Student: The target is a bacterial transcriptional regulator of the TetR family: MHPRKIEIVTAAVTCFLERGYHQTGIRDIARQAGVSLGNLYNHFAGKEAVLAFIAELEGRELAAFVDMLSDPEEPYAALERFIWAYAAYAARPENALLGLELMAEALRNPTISQVFDGNRHQLVAALMGCLERGVSTGRFRHLDDTRALALMILDTLEGQGLRQLDRKTPDPDAVRTLCAVLTTGLLARDQSPPPVPCNTPCSSA

The starting design is an 80-residue minibinder: MSRKELRRRLRSLLRRVRASVANINNDMSVAEKKALLRAQNREARQLVEDGGTAPTQEDFELIGAVYVAAGQYRGLIKRL

Predicted complex (target, then binder):
Amino acid sequence: MHPRKIEIVTAAVTCFLERGYHQTGIRDIARQAGVSLGNLYNHFAGKEAVLAFIAELEGRELAAFVDMLSDPEEPYAALERFIWAYAAYAARPENALLGLELMAEALRNPTISQVFDGNRHQLVAALMGCLERGVSTGRFRHLDDTRALALMILDTLEGQGLRQLDRKTPDPDAVRTLCAVLTTGLLARDQSPPPVPCNTPCSSA
Amino acid sequence: MSRKELRRRLRSLLRRVRASVANINNDMSVAEKKALLRAQNREARQLVEDGGTAPTQEDFELIGAVYVAAGQYRGLIKRL
Repeated sequence: MHPRKIEIVTAAVTCFLERGYHQTGIRDIARQAGVSLGNLYNHFAGKEAVLAFIAELEGRELAAFVDMLSDPEEPYAALERFIWAYAAYAARPENALLGLELMAEALRNPTISQVFDGNRHQLVAALMGCLERGVSTGRFRHLDDTRALALMILDTLEGQGLRQLDRKTPDPDAVRTLCAVLTTGLLARDQSPPPVPCNTPCSSA
Repeated sequence: MSRKELRRRLRSLLRRVRASVANINNDMSVAEKKALLRAQNREARQLVEDGGTAPTQEDFELIGAVYVAAGQYRGLIKRL
């Protein structure tokens, strides 16, 4: 770990969250970090290099999610754990806001999306591996396009994170609804998730 | 179960999973570590189900932290 690089990156994230990625210049980052512009350039060639290091740090955080999805014994349970944990990760305001800023910038500058391609690829590959193991073991029904499903899961989880940015209570059942939809559509006909405990009185009205 | 009780149990579980990560080099066998991980994941799932339908931001963070720590433990076990 390089302490000065972490200080500069922390300052950069603060600037991006406060002003937006596009509106933040390298001088703003240096000022926020309390370092000279020359000192900043000793560590990073420019704003794009700072972003690349942010992507490297994200990749380290994603390792636990990849490991979570690698559970060979129960692919549905592994997927369910991933959905809950990644929903929380995506809903962190810094992750949701930075993600939104970078998606908008990527429309104008494709090199922005390329910076995160390795992280995305590894996560998509882990999800696909989980889905494919479920199919091969008979836990999941046949899937025509596991990549498309993996991408749709990620898009849904990231989208719910964006809804939390307006400081309203998130849809309290968004994650549970996603799991229910997957249960109906993904599990093979002879498979069921474990029963949910009854939280309401069992009586007819 | 009350939401306060749910969070207390999630925090207790999180501490135990993090202790498993910290103690990866203890004298438990790989098989025993895998069994412990499975039990910890089952406990987490039961707590999520017992907590009802309306997770708050704090609930998301606790559940997520437990599962991330369990994922870390799985990764460490795999490398043994």

Where do they meet?

Tutor: The binder's second and third helices, and the loop between them, lie against a mostly helical site. There the target offers nonpolar residues such as F65, M68, W84, A88 and P172, along with charged ones such as D67, R81, D173 and R176. The structures and the effect of each replacement are computed, not measured.

Student: Taking the start as the current lead, what does Y67F do?

Tutor: It is expected to reduce affinity sharply. The binder's Y67 rests against target M68, R81 and W84, whereas with F67 the binder cannot be placed reliably. Only the hydroxyl is removed, so it appears to matter, although the contacts do not show why.

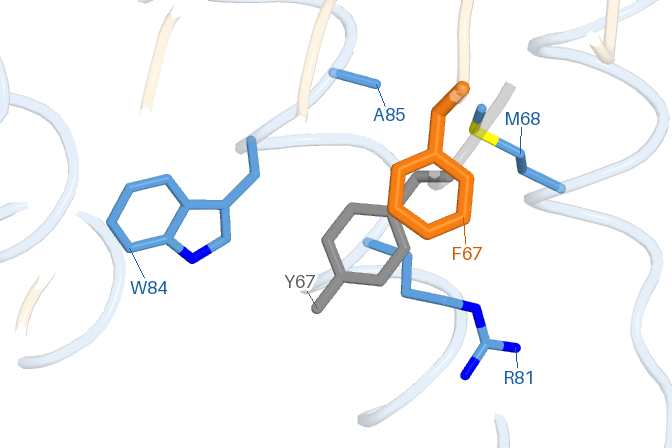
Y67F, with the old side chain in gray, the new one in orange, and target M68, R81, W84 and A85 in blue. Dashes in these pictures mark polar contacts in a single prediction; the discussion ignores those that don't recur across predictions.

Student: What about R38H/G75S?

Tutor: The predicted effect is strongly negative. In the binder's second helix, H38 gives up the salt bridge that R38 makes with target E73. In the third, S75 gains a hydrogen bond to target D67, which glycine only grazes. The lost charge pair or the added bulk could be responsible.

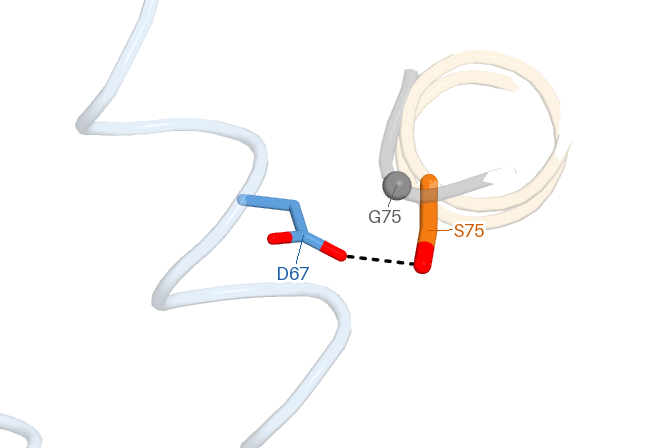
G75S beside target D67.

Student: And F60N/Y67M?

Tutor: This variant is computed to be highly unfavorable, and it has no dependable pose. In the current lead, binder F60 sits against target W84, A88 and V175, while Y67 also meets W84. Removing both rings plausibly strips away much of the third helix's packing.

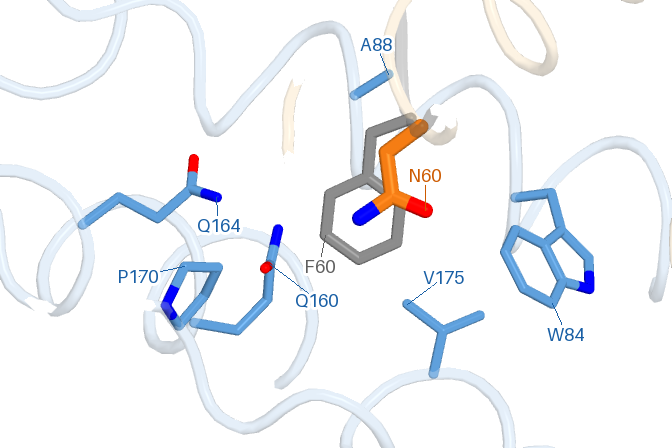
F60N laid onto the earlier design's pose, near target W84, A88 and V175.

Student: How does A54G/P55L fare?

Tutor: It is expected to enhance affinity greatly, and becomes the current lead. In the binder's loop, A54 only brushes target P172, whereas G54 makes a backbone hydrogen bond to target D173. L55 keeps the proline's contacts with target W84 and P172. Binder Q57 also gains contact with target P170, and binder F60 with P172. A more flexible loop may settle closer, but neither replacement can be credited alone.

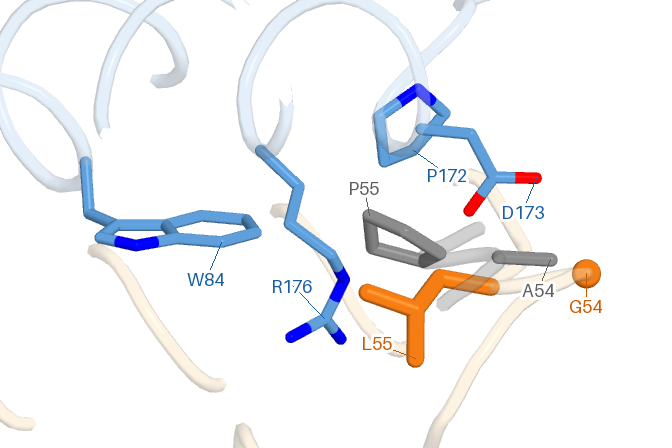
A54G/P55L with target W84, P172, D173 and R176.

Student: What happens with R45D?

Tutor: The predicted effect is positive, so R45D joins A54G/P55L in the current lead. R45, on the binder's second helix, pairs with target E80 and reaches P194 and the backbone of P195. D45 instead forms a salt bridge with target R81. Binder N41 and Y67 already touch that arginine, so pairing with it may reinforce the main interface.

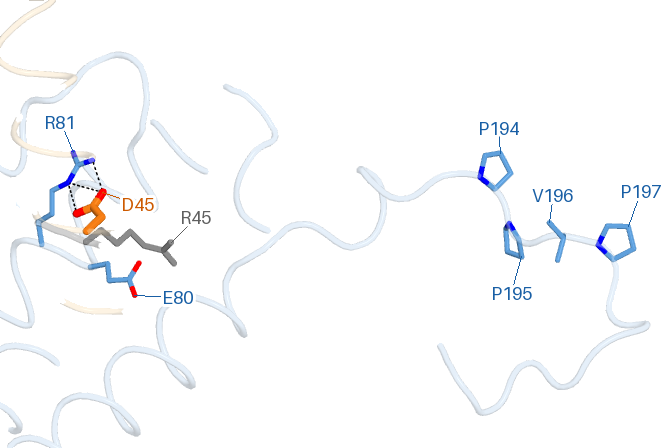
R45D with target E80, R81, P194 and P195.

Student: And Q57P?

Tutor: Predicted affinity is about the same, and the current lead stays. Binder Q57 lies against target P170, while P57 meets the neighboring T169, and binder E61 gains a salt bridge with target R92. Proline is often tolerated near the start of a helix, which may apply here.

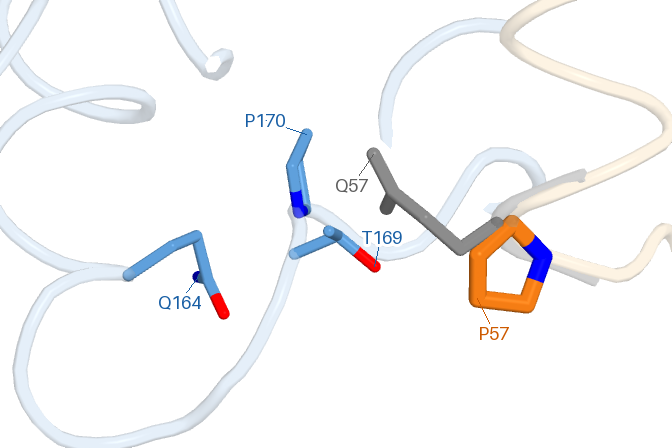
Q57P near target Q164, T169 and P170.

Student: What does N41D/D45I do?

Tutor: It is computed to be very unfavorable, with no trustworthy placement of the binder. In the current lead, both positions meet target R81, N41 through packing and D45 through a salt bridge. Isoleucine cannot keep that bridge, and an acid one helical turn away apparently does not compensate.

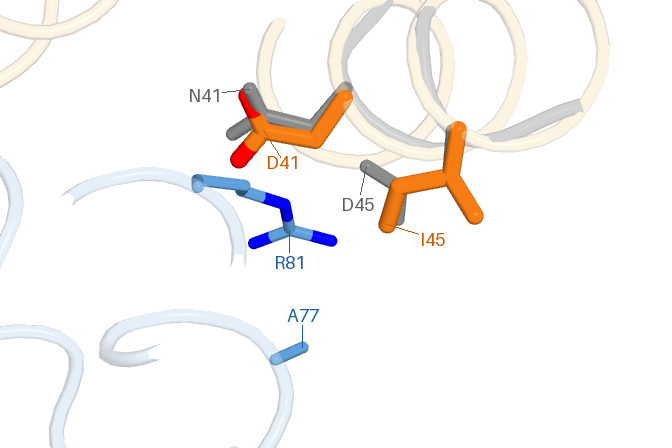
N41D/D45I laid onto the earlier design's pose, near target A77 and R81.

Student: How about N41V/F60I?

Tutor: That pair is expected to reduce affinity. Binder V41 still touches target R81, as asparagine does. F60 in the current lead spans target W84, A87, A88, P172 and V175, but I60 retains only A88 and P172. The thinner packing is a likely cause, though N41V may contribute.

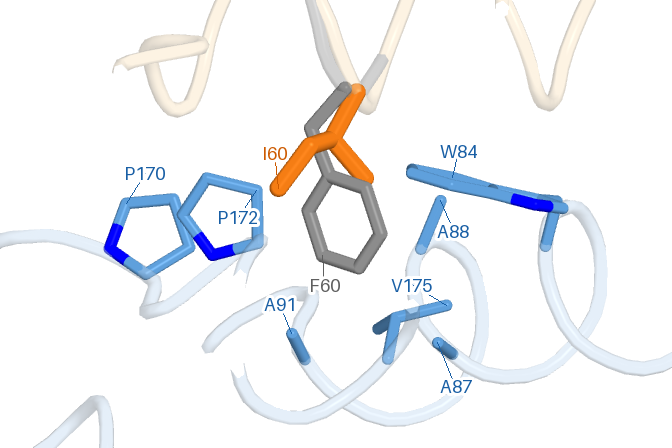
F60I among target W84, A87, A88, P172 and V175.

Student: And F60V/G71I?

Tutor: Here the predicted effect is large and negative. Binder V60 keeps target W84 and P172 and adds P170, but loses A87, A88 and V175. I71 presses against target A64, F65 and M68, where glycine makes scant contact. The binder shifts, gaining some packing elsewhere but losing backbone hydrogen bonds to target D173 and R176. Shrinking one side chain while enlarging another may tilt the third helix.

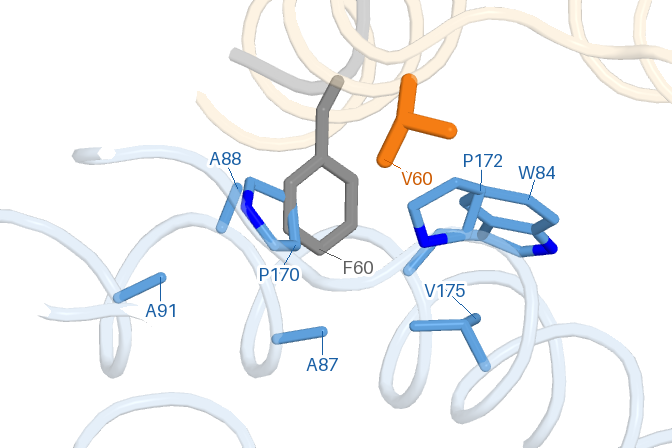
F60V with target W84, A88, P170, P172 and V175.

Student: What comes of V30I/D59E?

Tutor: It is computed to be roughly neutral and is not carried forward. Neither binder position holds a stable contact with the target before or after, and both replacements preserve the side chain's character.

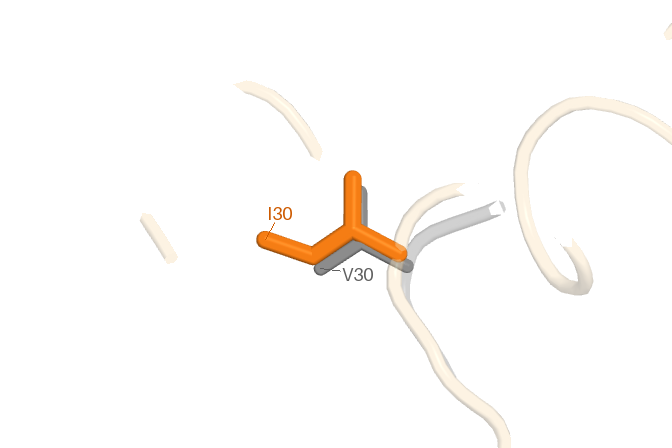
V30I, with no target residue close enough to be drawn.

Student: What about F60L?

Tutor: Expected affinity hardly changes, so the current lead keeps F60. Leucine loses target A87 and V175 but holds W84, A88 and P172 together, which neither I60 nor V60 manages in its variant. That suggests an aromatic ring is dispensable if a nonpolar side chain has the shape to span this patch.

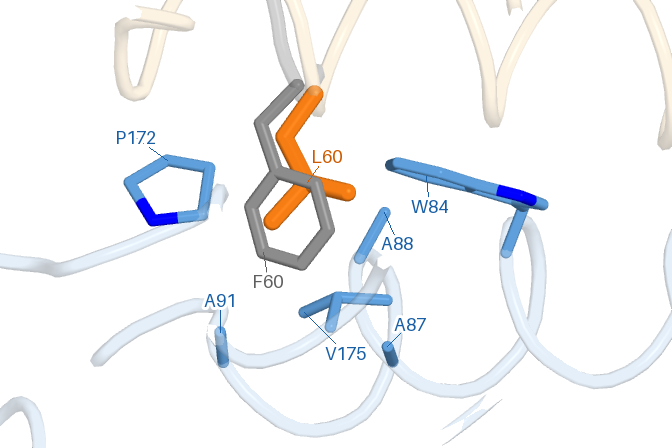
F60L among target W84, A87, A88, P172 and V175.

Student: And E49N/G75Y?

Tutor: A steep reduction in affinity is expected. Binder position 49 only skims target R176 with either residue, while Y75 now lies against target D67. Both variants that enlarge G75 fare badly, hinting that a side chain is unwelcome there, but each carries another replacement and the contacts show no clear cause.

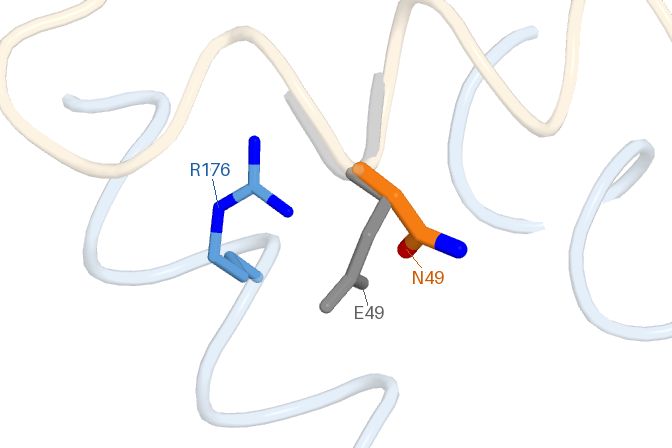
E49N near target R176.

Student: How does L55R fare?

Tutor: It is computed to be unfavorable. The arginine in the binder's loop keeps target W84 and forms a salt bridge with D173, but loses P172 and comes near the target's positively charged R176. Binder Q57 and F60 also lose their contacts with target P170 and P172, respectively. Repulsion and looser packing probably outweigh the new bridge.

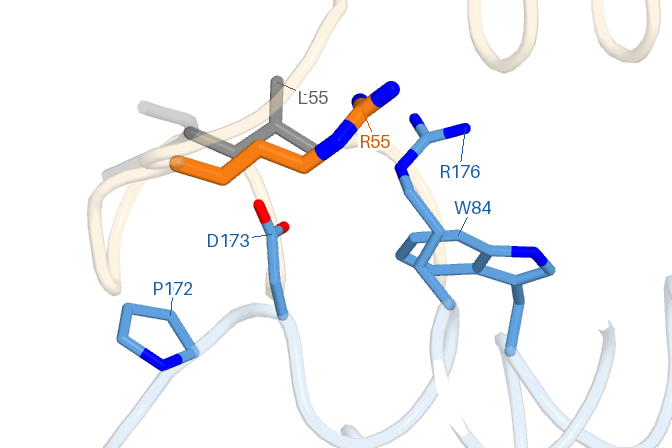
L55R with target W84, P172, D173 and R176.

Student: What does V30I/Y73F do?

Tutor: The predicted effect is negligible, and the current lead stands. These positions, in the binder's second and third helices, make no lasting contact with the target in either form. Unlike the hydroxyl of binder Y67, that of Y73 seems expendable.

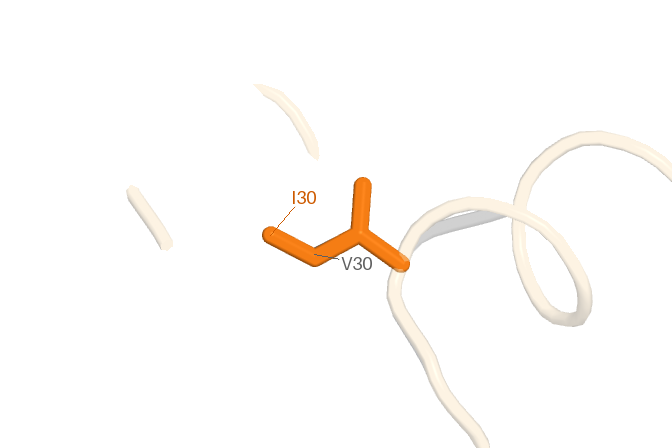
V30I, with no target residue within drawing distance.

Student: And E49Q?

Tutor: It is expected to leave affinity much as it is, and is not kept. Glutamine, like glutamate, only grazes target R176, so the charge at binder position 49 seems to matter little. This points toward G75Y as the trouble in E49N/G75Y, without proving it.

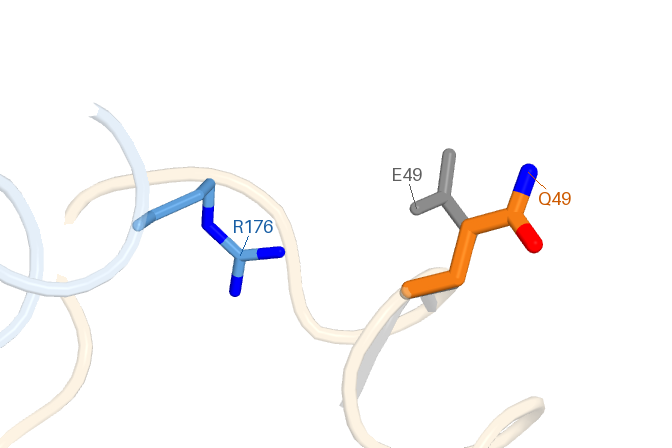
E49Q near target R176.

Student: What happens with K78L?

Tutor: The computed result is about even, so K78 stays. The binder loses that lysine's salt bridge with target D67, and its Y67 loses contact with target M68. Binder R74 trades its packing against target D67 and its bridge with D71 for hydrogen bonds to S70 and the D67 backbone. That rearrangement may offset the losses.

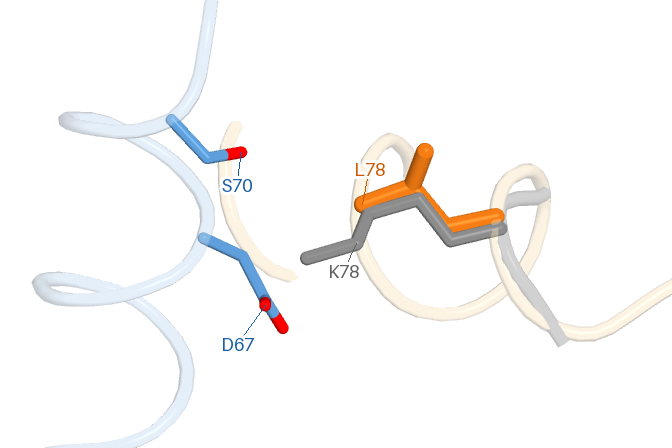
K78L beside target D67 and S70.

Student: How about D45A/I63T?

Tutor: This variant is expected to reduce affinity substantially. Binder A45 cannot form the salt bridge with target R81, and the smaller, more polar T63 scarcely reaches target W84, against which I63 rests. A charge pair and nonpolar packing are lost together, so their shares cannot be separated.

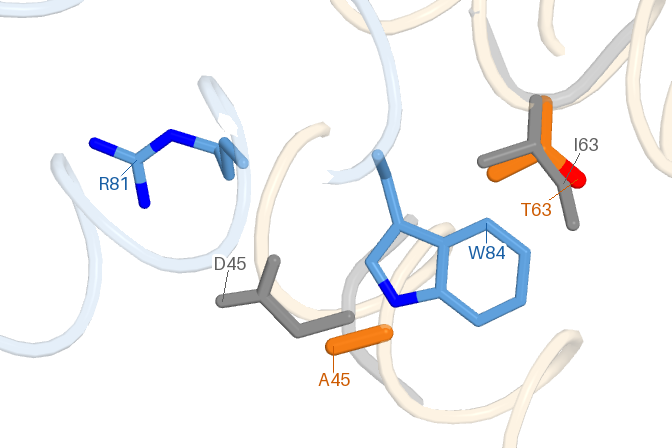
D45A/I63T with target R81 and W84.

Student: And F60M/G71Y?

Tutor: It is computed to be strongly unfavorable. Binder M60 keeps only target W84 and P172. Y71 meets target D67 and M68 and hydrogen-bonds to D71, but binder Y67 loses target M68, binder V68 moves from target F65 to M68, and binder R74 stops packing against target D67. Despite a new bridge between binder E61 and target R92, the bulky tyrosine may disturb its neighbors while methionine covers less surface.

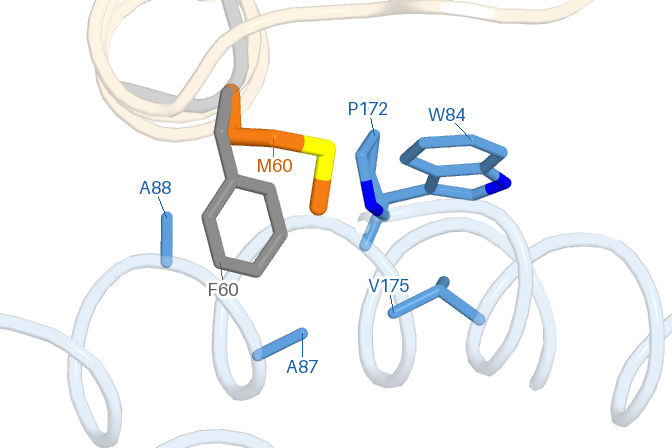
F60M, with the old binder laid onto the new pose, near target W84, A88, P172 and V175.

Student: Which design comes out best overall?

Tutor: The one carrying R45D/A54G/P55L, which has a confidently modelled interface and is expected to bind far better than the start: MSRKELRRRLRSLLRRVRASVANINNDMSVAEKKALLRAQNREADQLVEDGGTGLTQEDFELIGAVYVAAGQYRGLIKRL

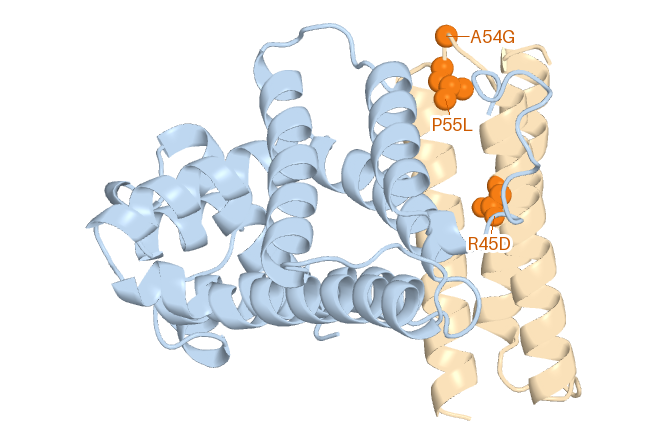
The whole final complex, with the target in pale blue, the binder in pale orange and the side chains that differ from the start as orange spheres.

Student: So what does this target want from a binder?

Tutor: The predictions favor nonpolar packing around target W84, supplied by binder V48, L55, F60, I63 and Y67. Position 67 prefers tyrosine to phenylalanine, while position 60 accepts phenylalanine or leucine, both of which span target W84, A88 and P172. Beside this core, they favor aspartate at binder position 45 to pair with target R81, and a G54/L55 loop, with backbone hydrogen bonds to target D173 and R176.

They argue against arginine at binder position 55, near target R176. Less certainly, since the evidence comes from paired replacements, they disfavor enlarging binder G71 or G75, putting isoleucine, valine, methionine or asparagine at 60, or threonine at 63. Binder positions 30, 57, 59, 73 and 78 tolerate the replacements tried, as does 49 with glutamine. An added hydrogen bond or salt bridge brings no predicted gain in the variants that also lose packing around target W84 and P172.